Interviewer: The target is the FlgN protein from Nesterenkonia, possibly just one domain of it, and the binder is a 66-residue minibinder.

Target sequence: MSANALSTRLWRERELLDLLQFKLEEQQLLLLSGKSQWIDHATREIESVVDKLQGASLSRAVESAHLASSLGLAGDVTLTQLAAAVEDPAWREVLEQHLRALRDSASTITALRDTNSSYLRAAQRAAQESLAALDPAGSASSTDTGPRLIDTDL

Starting binder: MSKKFSKSEEKVIKEIKKAIEELKKYPDSGRFLKVLEAYLEALESKNGGGSNIYDVLIEFIKLTAD

Predicted complex (target, then binder):
């Protein structure tokens, strides 16, 4: 059943999008709380989810082409077009719900990623400025190095 | 990472190439093929400072959904 196989792929894709959103929200909390020691770990976890999501999205696109072909459609129809072409109203509603979820997730993730990228760049600049302020002659003269330069809780 | 792809980037590039080969089996897949080939070109051209795999992936999801 091609619609069932596509829906299975869409569920996996949505699970990974939900996980990515969660990891981005975790990263945001770490940045805002000044937990600089965990930022690299949070970034690596996000990268791991993105890698898995790419595979899921590619598999879904191939499965979408398979279903489209079985309906006599071009292999490159979008999910919107595919949902409109599916005759079974129950499967049409399922695909439309998946489509709405993908749109919502993509929008939310884009906003979170933009915000976190801005915070991350600010934190990296502050850390680099602290390291640059350490003279070769005397780290003993450093005064405001360390966690306070990455602290984002106002 | 200017020239070198990480392990996960290499895996993603392989997966894109595999998806291209699978899509070629279906008639009139040109729009998806064009998008995937553009993504592959963007990844391989090493603009890893600006747009990254993250932005490319989200755009792919949007374009294939709508």
């Amino acid at each position: 059943m091609s619609a069932n196989a596509l829906s299975t792929r869409l569920w996996r894709e949505r699970e990974l999008l939900d996980l990515l959103q969660f990891k981005l929200e975790e990263q945001q909390l770490l940045l805002l709380s000044g937990k600089s020691q965990w930022i690299d770990h949070a970034t690596r976890e996000i990268e791991s989810v993105v890698d898995k999501l790419q595979g899921a999205s590619l598999s879904r696109a191939v499965e979408s082409a398979h279903l489209a072909s079985s309906l006599g459609l071009a292999g490159d129809v979008t999910l919107t077009q595919l949902a409109a072409a599916v005759e079974d109203p129950a499967w049409r509603e399922v695909l439309e719900q998946h489509l709405r979820a993908l749109r919502d997730s993509a929008s939310t993730i884009t906003a979170l990623r933009d915000t976190n990228s801005s915070y991350l760049r600010a934190a990296q600049r502050a850390a680099q400025e602290s390291l640059a302020a350490l003279d070769p002659a005397g780290s003993a003269s450093s005064t405001d190095t360390g966690p306070r330069l990455i602290d984002t809780d106002l | 990472m200017s020239k070198k792809f990480s392990k996960s980037e290499e895996k993603v590039i392989k997966e894109i190439k595999k998806a291209i080969e699978e899509l070629k089996k279906y008639p009139d897949s040109g729009r998806f093929l064009k998008v995937l080939e553009a993504y592959l070109e963007a990844l391989e051209s090493k603009n890893g400072g600006g747009s990254n795999i993250y932005d490319v992936l989200i755009e792919f999801i949007k374009l294939t959904a709508d």

Where do they meet?

Designer: On a mostly helical surface of the target, including the stretch from Val50 to Ser69, the loop from Leu73 to Thr78, and the helix bearing Arg103 and Arg113. All structures and binding effects here are computed, and none is measured. Each variant is built on the current lead and compared with it.

Interviewer: Take p.Ile61Tyr. In the binder's third helix, Ile61 rests against the target's Leu53. What happens?

Designer: Predicted binding is about the same, so the starting design stays. Tyrosine reaches the target's Leu102, Arg103 and Ala106 instead, while binder Lys62 loses Ala106. The gains and losses may cancel.

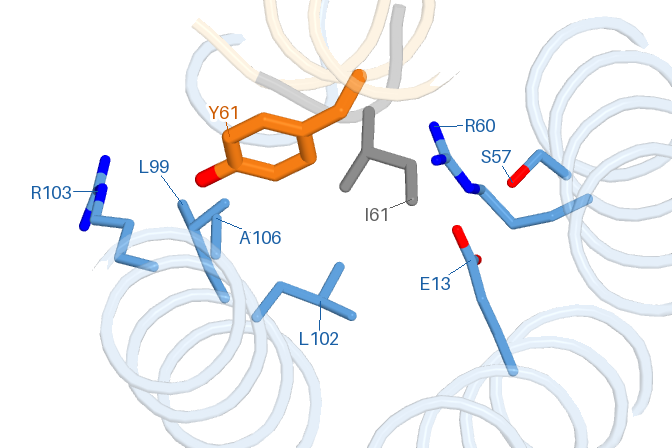
The p.Ile61Tyr change near target Leu102, Arg103 and Ala106, with the old side chain gray, the new one orange and target residues blue. The close-ups each come from a single predicted structure, whose polar contacts are dashed; only those that persist from model to model count as bonds in the text.

Interviewer: Next door, Phe60 lies against the target's Ser57, Leu58 and Ala61. What about p.Phe60Tyr?

Designer: It is predicted to bind worse, and the model is unsure of the pose. Possibly this snug, largely nonpolar patch has no room or partner for an added hydroxyl.

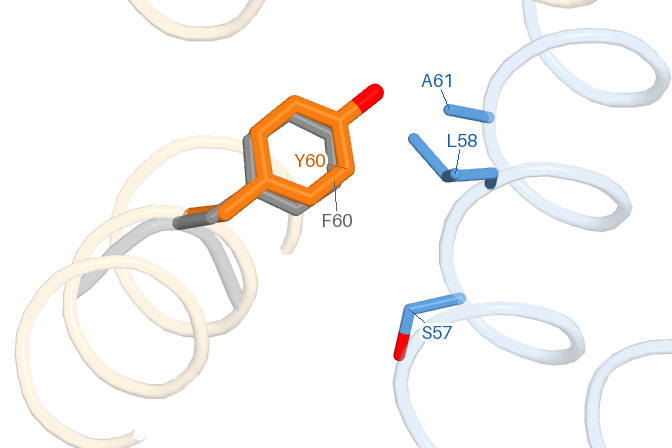
Binder p.Phe60Tyr beside target Ser57, Leu58 and Ala61.

Interviewer: In the first helix, Val12 touches the target's Gln54. How does p.Val12Ile fare?

Designer: The change is predicted to be tolerated, without gain. Isoleucine meets the same glutamine, so its extra carbon seems to add little.

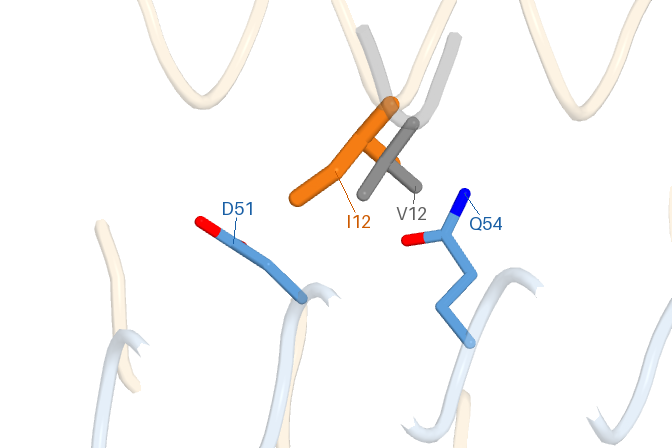
Binder p.Val12Ile with target Asp51 and Gln54.

Interviewer: And p.Phe32Tyr, in the second helix, where the ring lies on the target loop's Asp76 and Val77?

Designer: Predicted binding is essentially unchanged. Tyrosine packs against the target's Ala61 and Asp76 and hydrogen-bonds to the Val77 backbone. That partner may just repay the cost of taking the hydroxyl out of water.

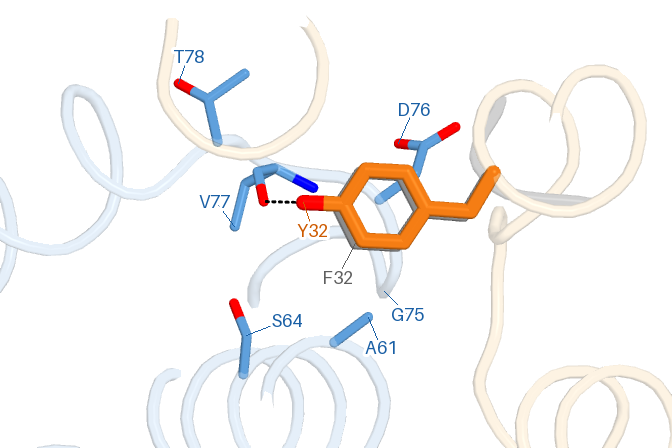
Binder p.Phe32Tyr among target Ala61, Asp76 and Val77.

Interviewer: Leu63, in the third helix, only grazes the target's Thr78. What does p.Leu63Gln do?

Designer: It is predicted to bind about as well. Glutamine is equally peripheral, which probably explains the indifference, although binder Asp66 loses a hydrogen bond to Thr78.

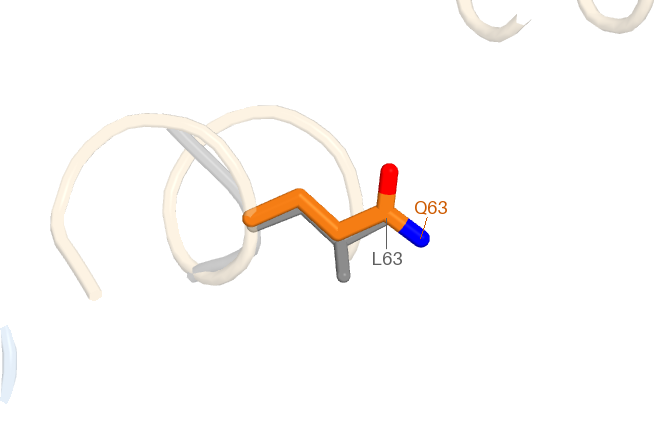
Binder p.Leu63Gln, with no target residue near enough to draw.

Interviewer: What if p.Phe60Thr replaces the ring lying on the target's Ser57, Leu58 and Ala61?

Designer: Predicted binding is weaker, again with no reliable pose to inspect. Threonine is small and a poor helix former. Together with the tyrosine result, this suggests the patch prefers a large, wholly nonpolar side chain.

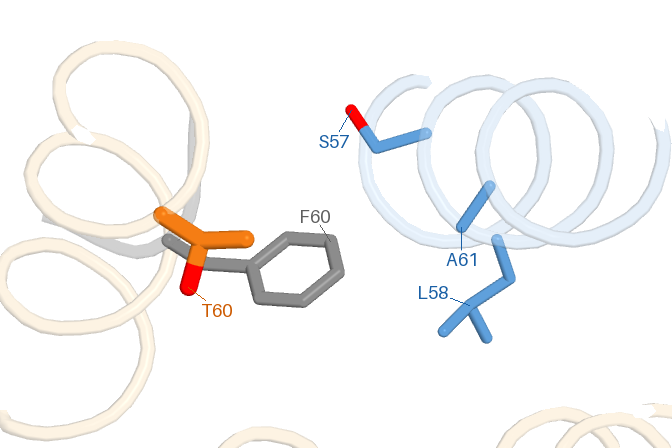
Binder p.Phe60Thr opposite target Ser57, Leu58 and Ala61.

Interviewer: Tyr39, in the second helix, makes no consistent contact with the target. What comes of p.Tyr39Trp?

Designer: It is predicted to bind better and becomes the current lead. Tryptophan packs against the target's Gln54 and Leu58 and hydrogen-bonds to Gln54. Its larger ring system probably spans a gap that tyrosine leaves open. Elsewhere, binder Ile61 gains the target's Leu102, while Phe60 loses Leu58.

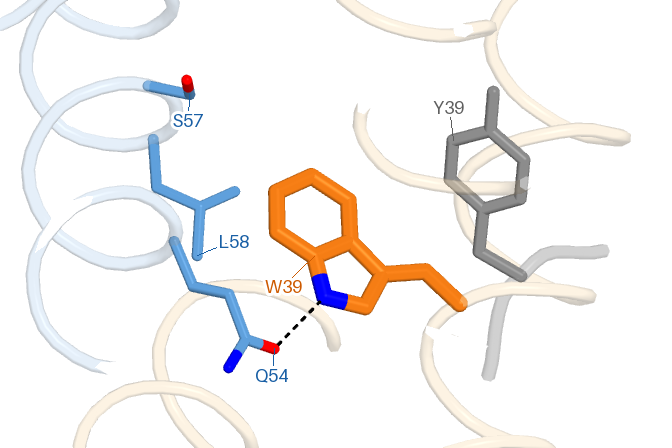
Binder p.Tyr39Trp beside target Gln54, Ser57 and Leu58.

Interviewer: In this lead, Phe32 leans on the target's Asp76. How about p.Phe32Gly?

Designer: That is predicted to be damaging. Only a backbone hydrogen bond to Asp76 is left at this position. Both phenylalanine and tyrosine cover the loop, whereas glycine likely leaves a hollow and loosens the helix.

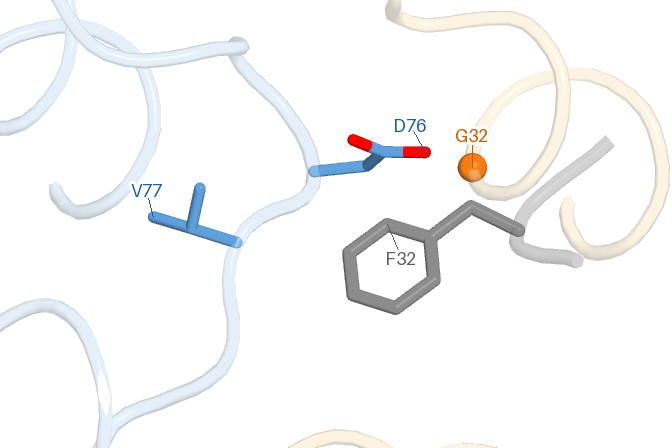
Binder p.Phe32Gly near target Asp76 and Val77.

Interviewer: Then there is p.Trp39Glu, replacing the ring that meets the target's Gln54 and Leu58.

Designer: Predicted binding is weaker. Glutamate finds no lasting contact, and new hydrogen bonds from binder Ser8 and Asp28 do not compensate. A short, charged side chain presumably cannot cover the leucine as tryptophan does.

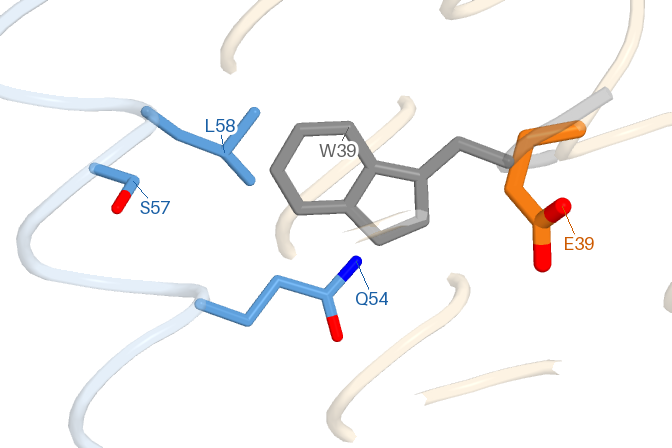
Binder p.Trp39Glu facing target Gln54, Ser57 and Leu58.

Interviewer: Consider p.Leu57Ser/p.Leu63Trp, both in the third helix. Leu57 packs against the target's Leu53 and Gln54, and Leu63 skims its Thr78.

Designer: The pair is predicted to bind worse. Ser57 hydrogen-bonds to Gln54 but gives up the packing, and binder Trp39 loses its bond to that glutamine. Trp63 stays marginal. Losing the leucine's nonpolar contact is a plausible cause, but neither change is tested alone.

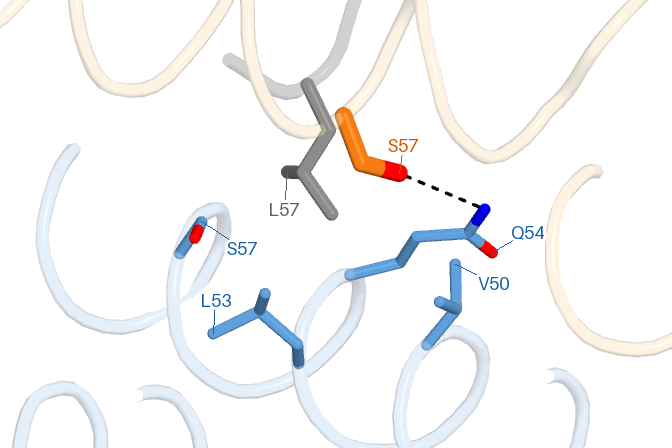
The p.Leu57Ser change near target Val50, Leu53, Gln54 and Ser57.

Interviewer: Ile61 now sits against the target's Leu17 and Leu102. What is the result of p.Ile61Asn?

Designer: Weaker predicted binding. Asparagine hydrogen-bonds to the target's Ser57 and Arg60 instead of packing on the leucines, and binder Trp39 loses Leu58. Since tyrosine is tolerated here, the position seems to need hydrophobic bulk more than one exact shape.

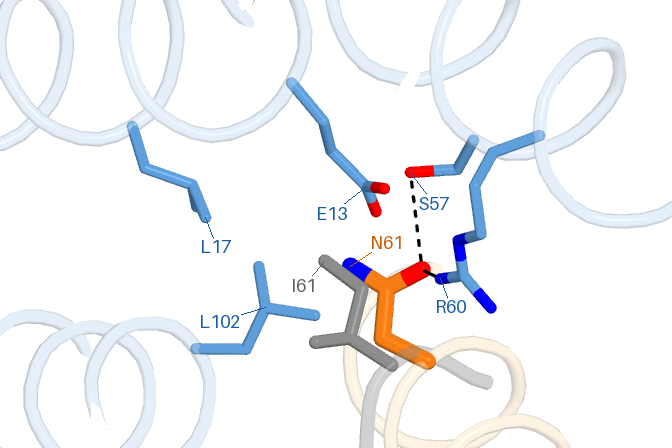
Binder p.Ile61Asn among target Leu17, Ser57, Arg60 and Leu102.

Interviewer: What about p.Trp39Lys, a positive charge in place of the ring on the target's Gln54 and Leu58?

Designer: Predicted binding is far weaker. Lysine still lies against Gln54, but without the hydrogen bond or the Leu58 contact, and binder Val12 and Leu57 both lose Gln54. With either charge unfavorable, a broad aromatic surface appears to be what suits this spot.

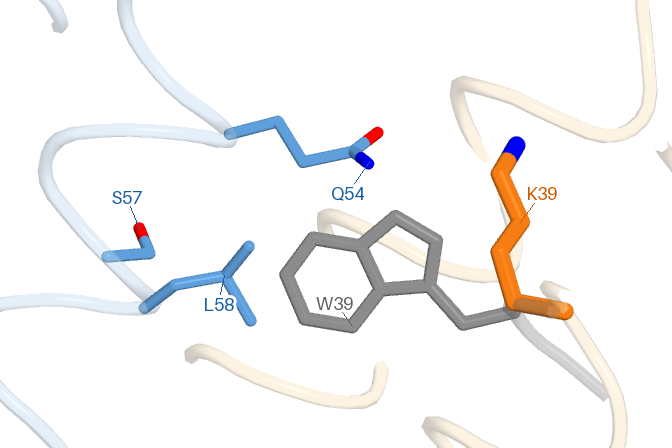
Binder p.Trp39Lys beside target Gln54, Ser57 and Leu58.

Interviewer: Glu15, in the first helix, hardly reaches the target's Leu58. How does p.Glu15Arg compare?

Designer: It is predicted to bind about equally well, so the lead stays. Arginine forms a salt bridge with the target's Asp51, hydrogen-bonds to Gln54 and packs along Gln54 and Gly55. Meanwhile binder Trp39 loses its Gln54 bond and Leu58 contact, so the new interactions may simply displace existing ones.

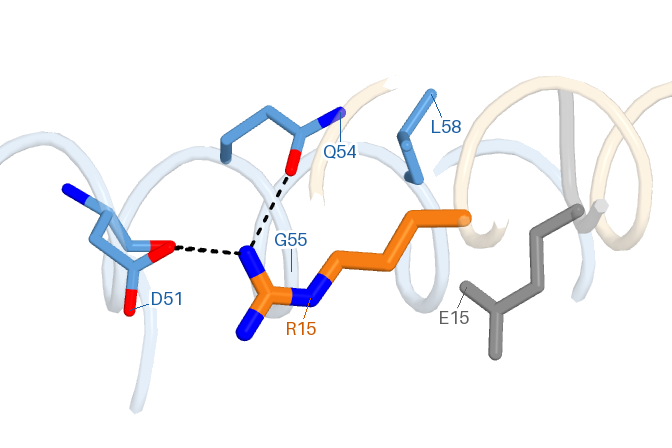
Binder p.Glu15Arg with target Asp51, Gln54, Gly55 and Leu58.

Interviewer: Leu36, in the second helix, also just brushes the target's Leu58. And p.Leu36Asn?

Designer: It is predicted to be severely damaging, and no trustworthy pose emerges. So faint a contact does not explain that. The leucine may support the binder's own core, where a polar residue would fit badly.

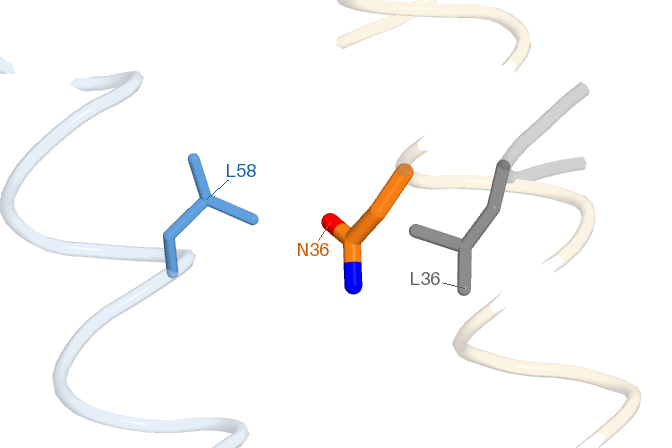
Binder p.Leu36Asn near target Leu58.

Interviewer: In the loop after the first helix, Asp28 has only a glancing contact with the target's Asp76. What does p.Asp28Gly do?

Designer: Predicted binding is stronger, and this becomes the current lead. Gly28 makes a backbone-to-backbone hydrogen bond with Asp76. Binder Arg31 packs on that aspartate and Phe32 on the target's Ala61, though Trp39 loses its hydrogen bond. Glycine may let the loops fit together while removing a negative charge near an acidic residue.

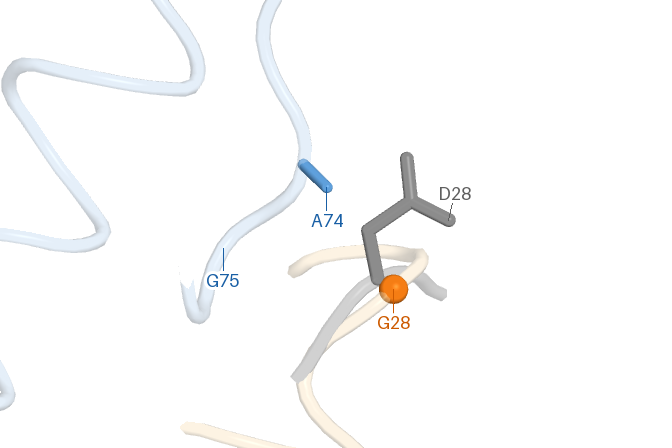
Binder p.Asp28Gly near target Ala74 and Gly75, with the old binder laid onto the new pose.

Interviewer: From there, p.Gly28Glu puts a side chain on the residue whose backbone bonds to the target's Asp76.

Designer: That variant is predicted to bind worse. Glutamate keeps the backbone bond and adds packing on the target's Ala74, so the bond alone cannot explain glycine's advantage. Both acidic residues trail glycine, which fits either charge repulsion or a need for flexibility.

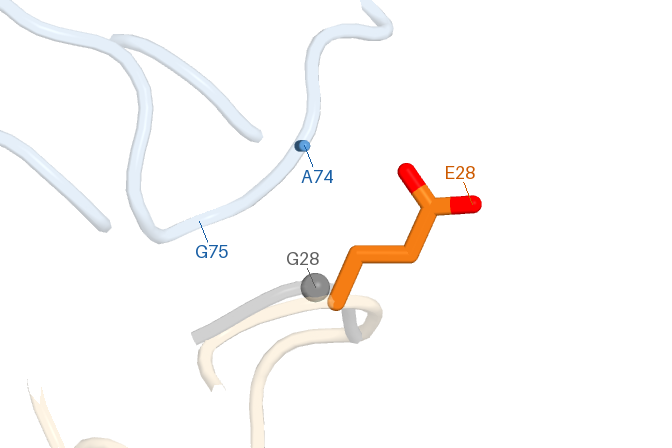
Binder p.Gly28Glu beside target Ala74 and Gly75.

Interviewer: Ile53, in the third helix, scarcely meets the target's Gln54. How about p.Ile53Met?

Designer: Predicted binding holds steady, and the lead keeps isoleucine. Methionine makes just as little contact, so there is apparently little to gain or lose.

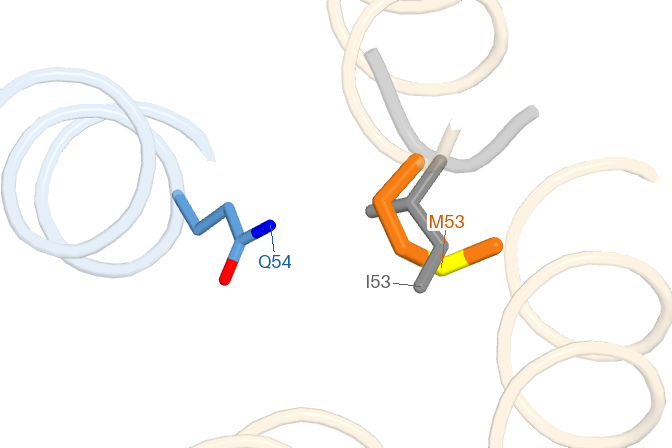
Binder p.Ile53Met near target Gln54.

Interviewer: Now p.Ile53Tyr/p.Ala65Ile. Ile53 grazes the target's Gln54, and Ala65, at the end of that helix, hydrogen-bonds through its backbone to the target's Arg103.

Designer: Together they are predicted to be advantageous, and the lead takes both. Tyr53 packs on the target's Val50 and hydrogen-bonds to Asp51. Ile65 nestles among the target's Leu79, Leu99, Leu102 and Arg103, with its backbone bonded to Thr80. It plausibly fills a hydrophobic pocket too large for alanine, but the benefit cannot be assigned to either change alone.

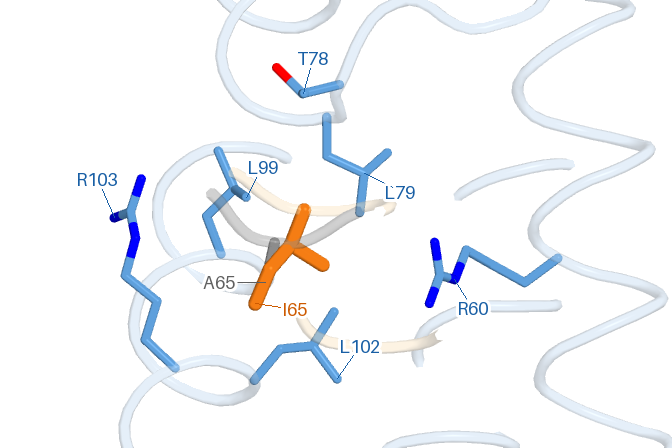
The p.Ala65Ile change among target Leu79, Leu99, Leu102 and Arg103.

Interviewer: What about p.Glu22Asp/p.Tyr53Lys? Glu22, in the first helix, lies on the target's Val62, and Tyr53 engages its Val50 and Asp51.

Designer: The pair is predicted to be tolerated, with no gain, so the lead stands. Asp22 keeps the Val62 contact. Lys53 gives up tyrosine's contacts and only brushes the target's Asp153. This hints that Ile65 matters more than Tyr53, although the accompanying change leaves that uncertain.

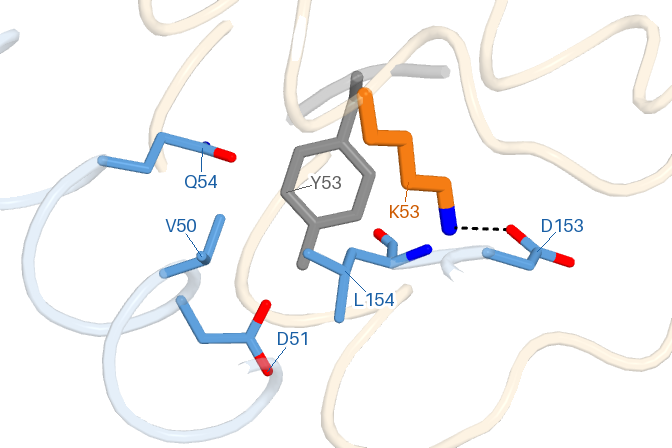
The p.Tyr53Lys change with target Val50, Asp51, Gln54 and Asp153.

Interviewer: Which design comes out best overall?

Designer: The one carrying p.Asp28Gly/p.Tyr39Trp/p.Ile53Tyr/p.Ala65Ile. It is predicted to bind far better than the start, and its interface is modelled with confidence.

Its sequence: MSKKFSKSEEKVIKEIKKAIEELKKYPGSGRFLKVLEAWLEALESKNGGGSNYYDVLIEFIKLTID

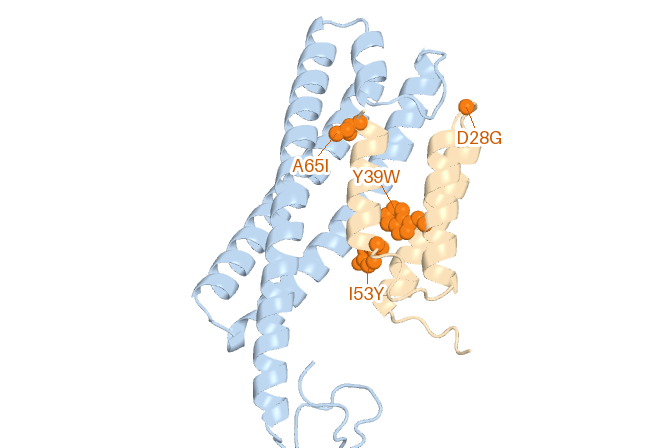
The whole final complex, with the target pale blue, the binder pale orange and side chains that differ from the start as orange spheres.

Interviewer: So what does this target want from a binder?

Designer: The predictions favor nonpolar coverage of the target helix running from Leu53 to Ala61. On the binder, that means tryptophan at 39, phenylalanine at 60, hydrophobic bulk at 61, leucine at 36 and probably leucine at 57. Against the target's loop, they favor glycine at binder position 28 and an aromatic ring at 32. Isoleucine at 65, introduced alongside tyrosine at 53, appears to suit the target's leucine-lined pocket. Around these, binder Asp55 and Asp66 form salt bridges with the target's Arg113 and Arg103, though neither is tested.

Binder positions 12, 15, 22, 53 and 63 look more forgiving. The predictions argue against charge at 39, acidic residues at 28, glycine at 32, hydroxyl-bearing replacements at 60, and asparagine at 36 or 61. In these models, a new hydrogen bond or salt bridge does not make up for lost hydrophobic packing.